Student: How can a binder grip a site where exposed strand backbone and small hydrophobic patches lie among charged side chains and polar loops? That is the problem posed by this mRNA interferase from Bacillota.

The target is: MKRGEVYLADLSPVQGSEQGGKRPVVIIQNNVGNRHSPTVIVAAITGKINKAKIPTHVEISKEAYKLDMDSVILLEQIRTVDKTRLQEKLTYLDEDKMREVNEALKVSLELEPKKKRKKNKTNRK

The starting minibinder, of 65 residues, is: DKDRYYERAKQVGEIAEKYGLSAYADPMEEGDIPYIQIIIEDKDMKLLLALYFDKDGNLLKVEKQ

Co-folded model of the target and the binder:
């Protein structure tokens, strides 16, 4: 199990608006934790059936990732789960997609506390 | 053997888009019986409606809130 891998996971039971049931999840925990812990940190994946944009969501296409439908990673729906909840590996996300995941995580967890506007000059590299 | 509830999800998604709402679909199981949950939210991610269809596209349940 490595960061960026997508597994089918059983997230039942859940409460309220939590995304539960058998669904795809992506591992967002660092690989030191993935090797040594009985648990992993995951983000839920759901089928995206309209075009609304949300800053904590990362879109993944069914064609590029061989999913049943166009989907979205919900970086506001993160959980620690026992590794035994992870079933089959479905796919993996490349580095570019994981950079999008990292940015959405920063938004979701307010890891950029000064709320600076995106820089006009952006980094040059 | 294409599951008809994917067609229901597409139909709901088109309606949600028309009204500026977010919609998400998740295949699920209760026991060994498959269904799809379709969640509709407003622009602030507040849950408005949950729709449930079986594999044949029949409406099983509607939850509001």
């Amino acid at each position: 199990m490595k960061r960026g891998e997508v597994y089918l996971a059983d997230l039942s039971p859940v409460q309220g608006s939590e995304q539960g049931g058998k669904r795809p999840v992506v591992i967002i925990q660092n690989n030191v934790g993935n090797r040594h812990s009985p648990t992993v940190i995951v983000a839920a994946i759901t089928g995206k059936i309209n075009k609304a944009k949300i800053p904590t969501h990362v879109e993944i296409s069914k064609e590029a990732y061989k999913l049943d439908m166009d989907s979205v990673i919900l970086l506001e729906q993160i959980r620690t789960v026992d590794k035994t909840r992870l079933q089959e590996k479905l796919t993996y996300l490349d580095e570019d997609k994981m950079r999008e995941v990292n940015e959405a995580l920063k938004v979701s967890l307010e890891l950029e506390p000064k709320k600076k506007r995106k820089k006009n000059k952006t980094n040059r590299k | 053997d294409k599951d008809r509830y994917y067609e229901r999800a597409k139909q709901v998604g088109e309606i949600a888009e028309k009204y500026g709402l977010s919609a998400y679909a998740d295949p699920m199981e209760e026991g060994d019986i498959p269904y799809i949950q379709i969640i509709i939210e407003d622009k602030d991610m507040k849950l408005l409606l949950a729709l449930y269809f079986d594999k044949d596209g029949n409406l099983l349940k509607v939850e509001k809130q």

Tutor: It has to cover the nonpolar surface while giving polar groups partners to replace the water they lose. Every structure and outcome here is computed, with nothing measured in a lab. Each mutant is compared with the template, meaning the best design so far.

Student: What does Y24L do in the binder's first strand?

Tutor: Predicted binding is weaker. The tyrosine rests against target T46, K48, H57 and V72, whereas the leucine mutant cannot be placed reliably on the target. A broad ring may be needed to span that surface.

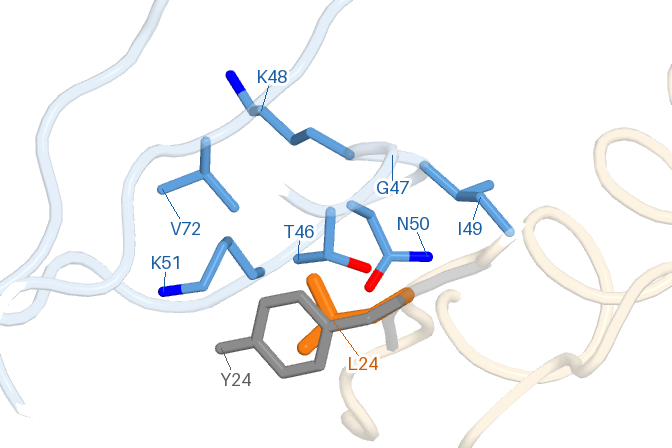
Y24L near target T46, K48 and V72, with the old side chain gray, the new one orange and target residues blue. Only one of the repeated predictions is pictured each time, with dashes for its possible hydrogen bonds; the discussion ignores those that don't recur across predictions.

Student: And M45L, in a binder loop?

Tutor: Predicted binding is about the same, so the template keeps methionine. Both side chains touch target I54, which seems to accept either hydrophobic partner.

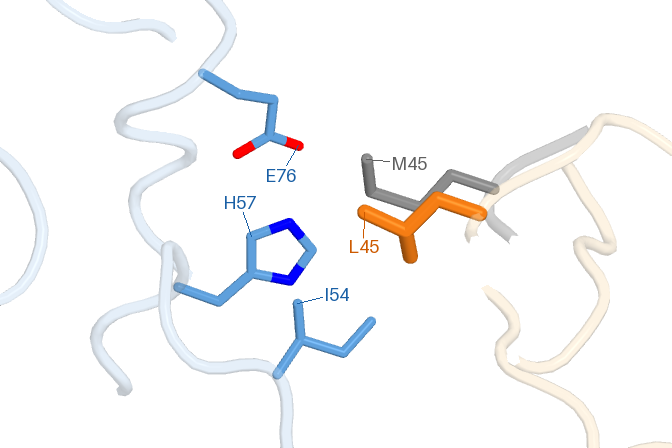
M45L beside target I54, H57 and E76.

Student: What about I38K in the second strand?

Tutor: It is predicted to diminish binding. Isoleucine only grazes target I49, yet lysine leaves the binding arrangement uncertain. So slight a contact explains little; perhaps the charge disturbs the binder's own packing.

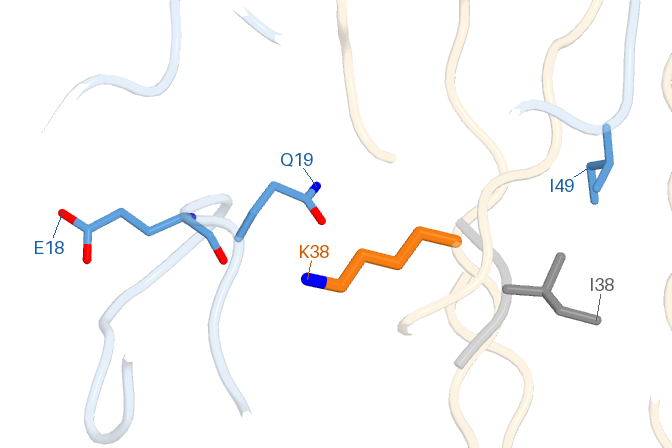
I38K, laid onto the template's pose, near target E18, Q19 and I49.

Student: A23S adds a hydroxyl to the first strand. What follows?

Tutor: Weaker predicted binding. Alanine pairs its backbone with target I49, touches that residue and makes a backbone hydrogen bond to target N50. Serine yields no dependable complex, possibly because its hydroxyl is poorly satisfied beside the nonpolar isoleucine.

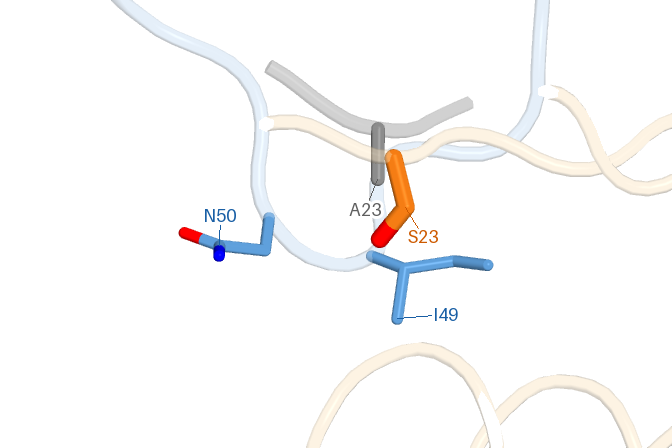
A23S beside target I49 and N50.

Student: How does E17D in the first helix fare?

Tutor: Predicted binding is stronger, and this mutant becomes the template. Glutamate simply lies against target N50 and K51. Aspartate keeps those contacts and hydrogen-bonds to N50 and the K51 backbone, although binder D26 loses its packing against target R23. One methylene less apparently puts the same charge where the target loop can donate hydrogen bonds.

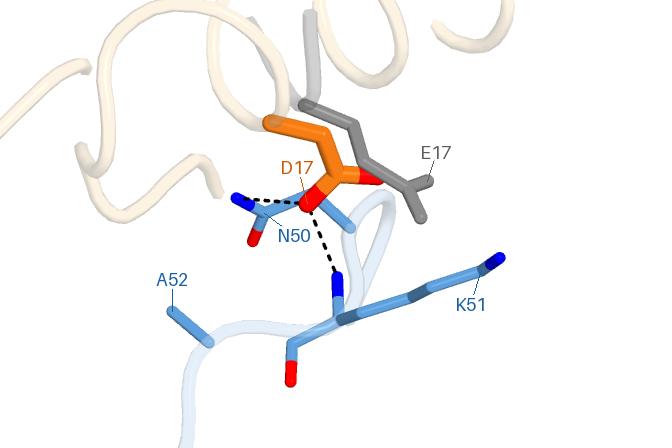
E17D with target N50, K51 and A52.

Student: And K2R, in the loop at the binder's beginning?

Tutor: It leaves predicted binding essentially unchanged and is not kept. Neither residue has a lasting contact with the target.

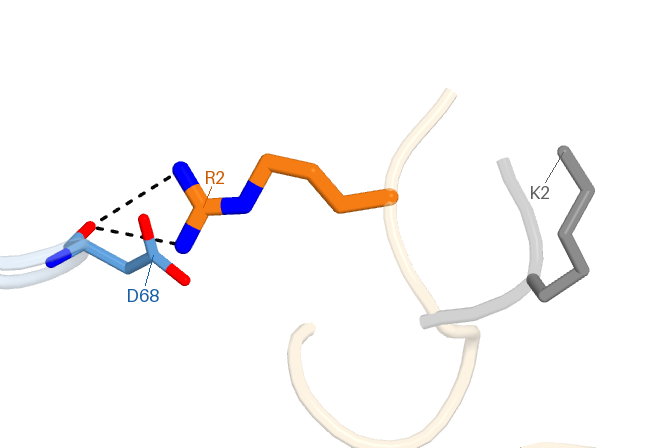
K2R and target D68, with the old binder laid onto the new pose.

Student: What happens with Y6E+D26E, in the first helix and first strand?

Tutor: The pair is predicted to diminish binding. Binder position 6 loses its light touch on target D68 and M69. At position 26, glutamate retains the salt bridge to target R23 and the hydrogen bond to T46, but its packing shifts from T46 to R23. Either substitution could be responsible.

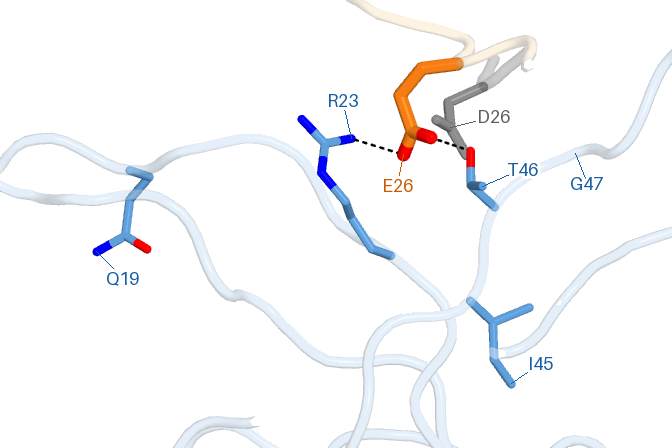
D26E near target R23, T46 and G47.

Student: E41K reverses a charge on the second strand. What is the result?

Tutor: It is predicted to boost binding and joins the template. Glutamate has no persistent partner, while lysine hydrogen-bonds to target Q19. Binder L47 also gains packing and a backbone hydrogen bond with target S17. A long hydrogen-bond donor seems to help engage this polar loop.

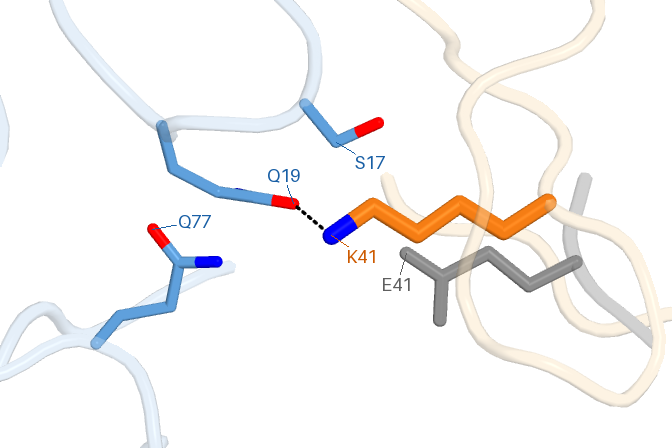
E41K with target S17, Q19 and Q77.

Student: What about S22A+K41Y, in the first and second strands?

Tutor: Predicted binding is far weaker. Tyrosine still hydrogen-bonds to target Q19, and alanine brushes target I54 as well as serine's neighbors, N50 and A52. Binder Y24 gains a hydrogen bond to target H57, while binder P27 leaves target M69. These modest shifts don't explain so large a drop, and neither substitution is tested alone.

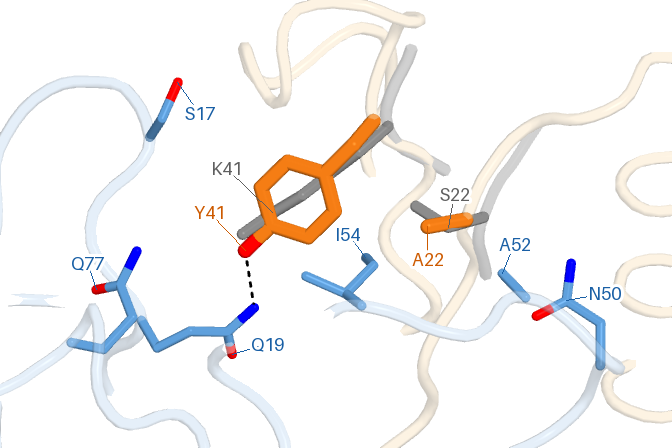
S22A+K41Y near target Q19, N50, A52 and I54.

Student: And S22T by itself?

Tutor: That gives weaker predicted binding. Threonine settles against target A52 and I54, where serine only skims N50 and A52, but binder K41 loses its hydrogen bond to target Q19. The added methyl may shift the binder enough to cost a contact elsewhere.

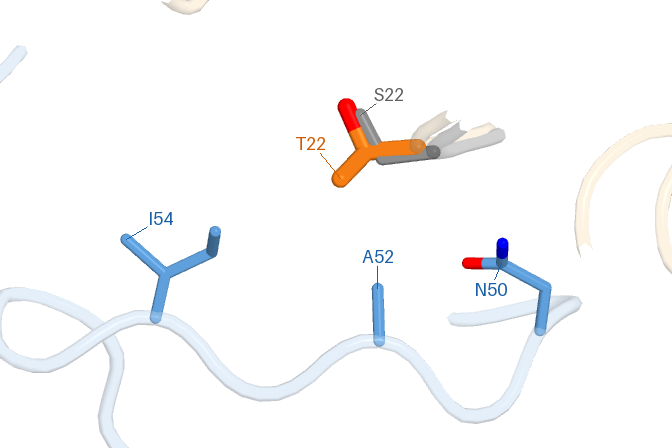
S22T beside target N50, A52 and I54.

Student: What does G13V+A25N do, across the first helix and first strand?

Tutor: It is predicted to diminish binding greatly. In the template, G13 lightly touches target I49 and N50, while A25 pairs with the target G47 backbone and nestles against I49 and M69. The mutant has no trustworthy placement. Crowding is plausible, since both residues grow, but their effects cannot be separated.

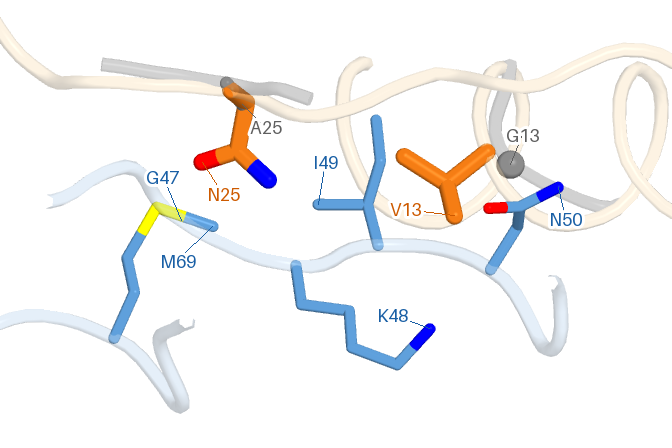
G13V+A25N, laid onto the template's pose, near target G47, I49, N50 and M69.

Student: How about M28R+M45L, pairing a first-strand substitution with the earlier loop one?

Tutor: Predicted binding is stronger, and both enter the template. M28 only grazes target residues G20 through R23. Arginine hydrogen-bonds to the backbone of G20 and K22 and lies against G21, despite the nearby positive charge of R23. Binder L45 keeps target I54 and trades H57 for E76, while binder K41 gains a bond to the target S17 backbone. Since M45L alone is neutral on the starting design, arginine is the likelier contributor, though it is not tested alone.

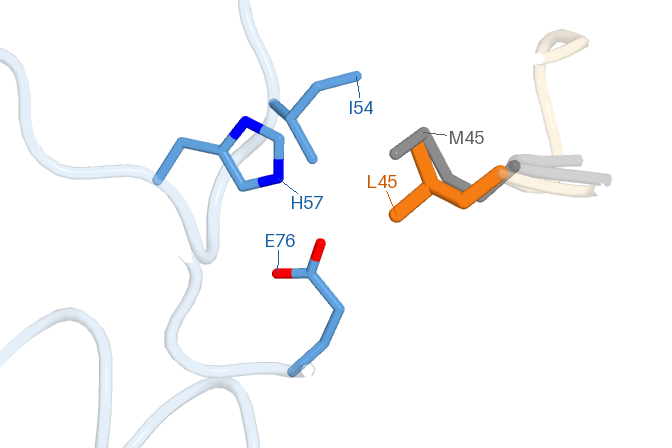
M45L with target I54, H57 and E76.

Student: What does A25R do?

Tutor: Predicted binding becomes much weaker. Arginine preserves the backbone pairing with target G47 and the contacts with I49 and M69. Elsewhere, binder Y6 leaves target M69, binder D26 stops packing against target T46, and binder K41 loses its bond to target Q19. Accommodating the bulk probably displaces other parts of the interface.

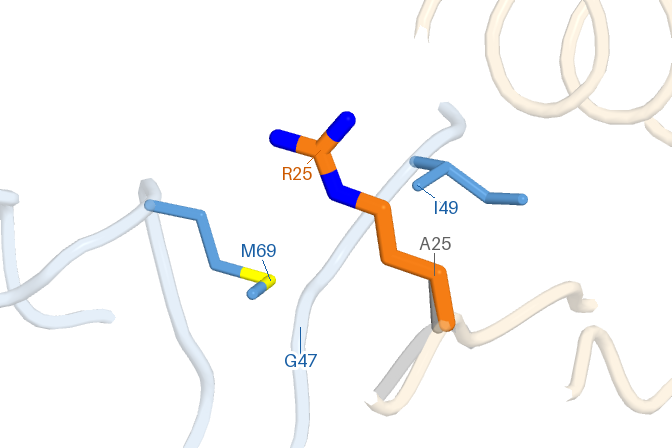
A25R beside target G47, I49 and M69.

Student: And R28K, which keeps the charge?

Tutor: Predicted binding holds about level, and arginine stays. Lysine keeps the hydrogen bond to the target G20 backbone but lacks the K22 bond and G21 packing, suggesting that those two are dispensable.

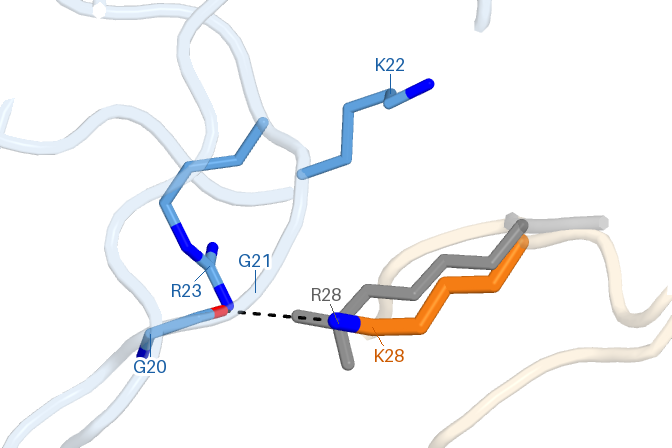
R28K with target G20, G21, K22 and R23.

Student: What comes of Y24T+Q37Y, in the first and second strands?

Tutor: Far weaker predicted binding. Threonine retains target T46 but loses H57 and V72, and binder position 37 gives up a faint contact with target R23. Binder D26 also lets go of target T46, and binder A25 of target M69, despite new backbone hydrogen bonds along the strand. Losing the ring is a plausible cause, but Q37Y may contribute.

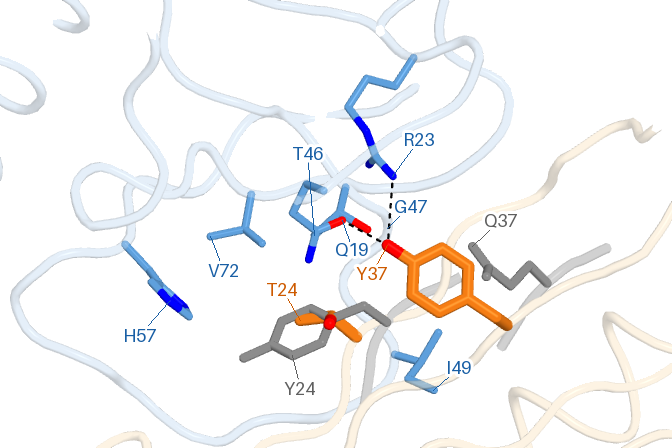
Y24T+Q37Y near target R23, T46, H57 and V72.

Student: What about K41R+L45V?

Tutor: Together they are predicted to diminish binding. Arginine keeps the hydrogen bonds to target S17 and Q19, and valine still meets target I54 and E76. However, neither binder position 41 nor binder I39 now packs against Q19. That looser fit may matter, though I can't assign it to either substitution.

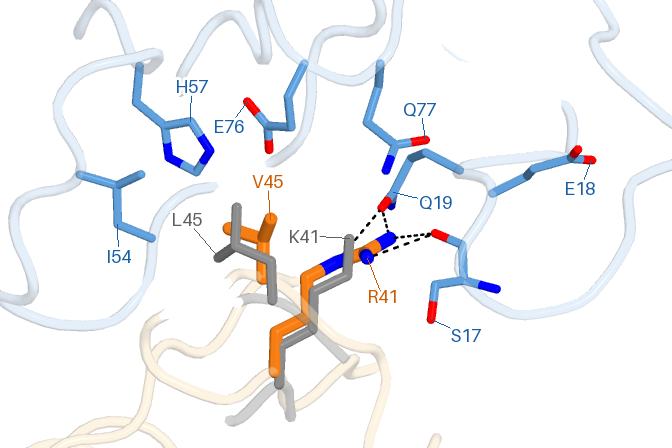
K41R+L45V with target S17, Q19, I54 and E76.

Student: How does Y24I fare?

Tutor: Predicted binding is far weaker. Isoleucine touches target T46 and L74 but abandons H57 and V72. Binder Y6 and A25 both lose target M69, and binder D26 loses its hydrogen bond to target T46, although contacts form with target N50, A52 and I54. As with leucine and threonine, a branched side chain seems a poor replacement for the flat ring.

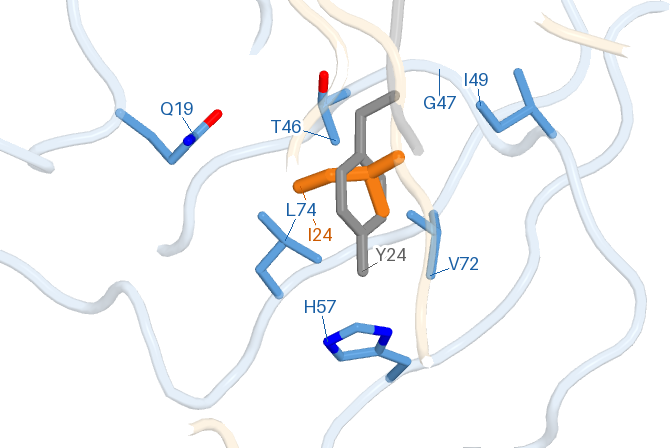
Y24I near target T46, H57, V72 and L74.

Student: And A16T in the first helix?

Tutor: There is little change in predicted binding, so alanine remains. Threonine turns a glancing contact with target N50 into a hydrogen bond, and binder V12 gains target I49, but binder A23 loses its own bond to N50. The gains and loss may cancel.

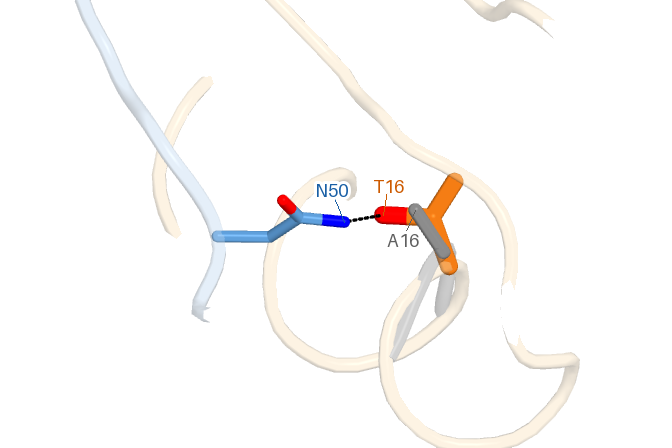
A16T beside target N50.

Student: What does D26T do?

Tutor: It is predicted to diminish binding. Threonine hydrogen-bonds to target R23 and T46 but cannot form aspartate's salt bridge, and binder K41 loses its hold on target Q19. Charge probably matters here, and the earlier mutant containing D26E leaves open whether length does too.

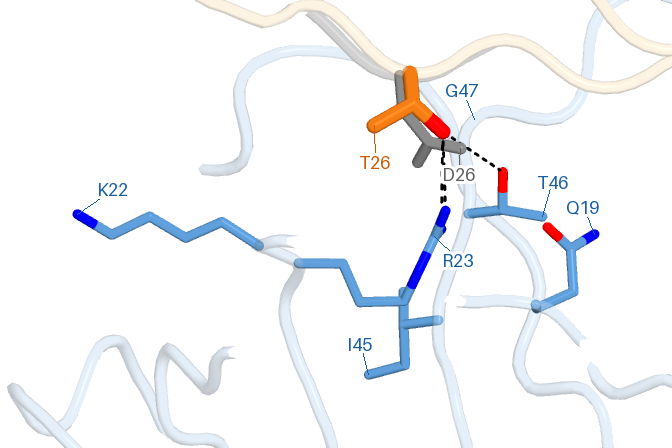
D26T with target Q19, R23 and T46.

Student: Which design is best overall?

Tutor: The one carrying E17D+M28R+E41K+M45L. Its predicted binding is far stronger than the starting design's, and its interface is modelled with confidence.

Its sequence is: DKDRYYERAKQVGEIADKYGLSAYADPREEGDIPYIQIIIKDKDLKLLLALYFDKDGNLLKVEKQ

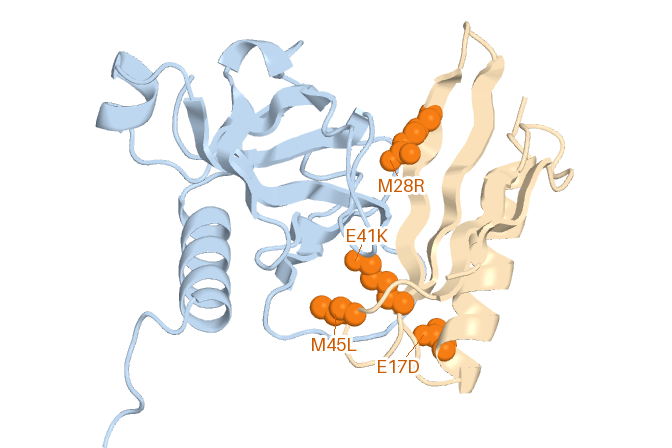
The final complex, with the target pale blue, the binder pale orange and side chains that differ from the start as orange spheres.

Student: So what does this target want from a binder?

Tutor: The predictions favor a strand that pairs with the target backbone at G47. Along it, they favor small, nonpolar A23 and A25 against target I49, aromatic Y24 across target T46, H57 and V72, and acidic D26 reaching target R23 and T46.

Around that strand, they favor side chains that hydrogen-bond to the target's loops: a short acid at binder position 17 for target N50 and K51, lysine at 41 for target S17 and Q19, and arginine or lysine at 28 for the target G20 backbone. Leucine or methionine at binder position 45 can cover target I54.

On the binder, they argue against replacing the ring at 24 with a branched side chain, adding bulk at 25 or a hydroxyl at 23, removing the charge at 26, or introducing threonine at 22 or lysine at 38. A new contact seems to help predicted binding only when the main existing ones survive.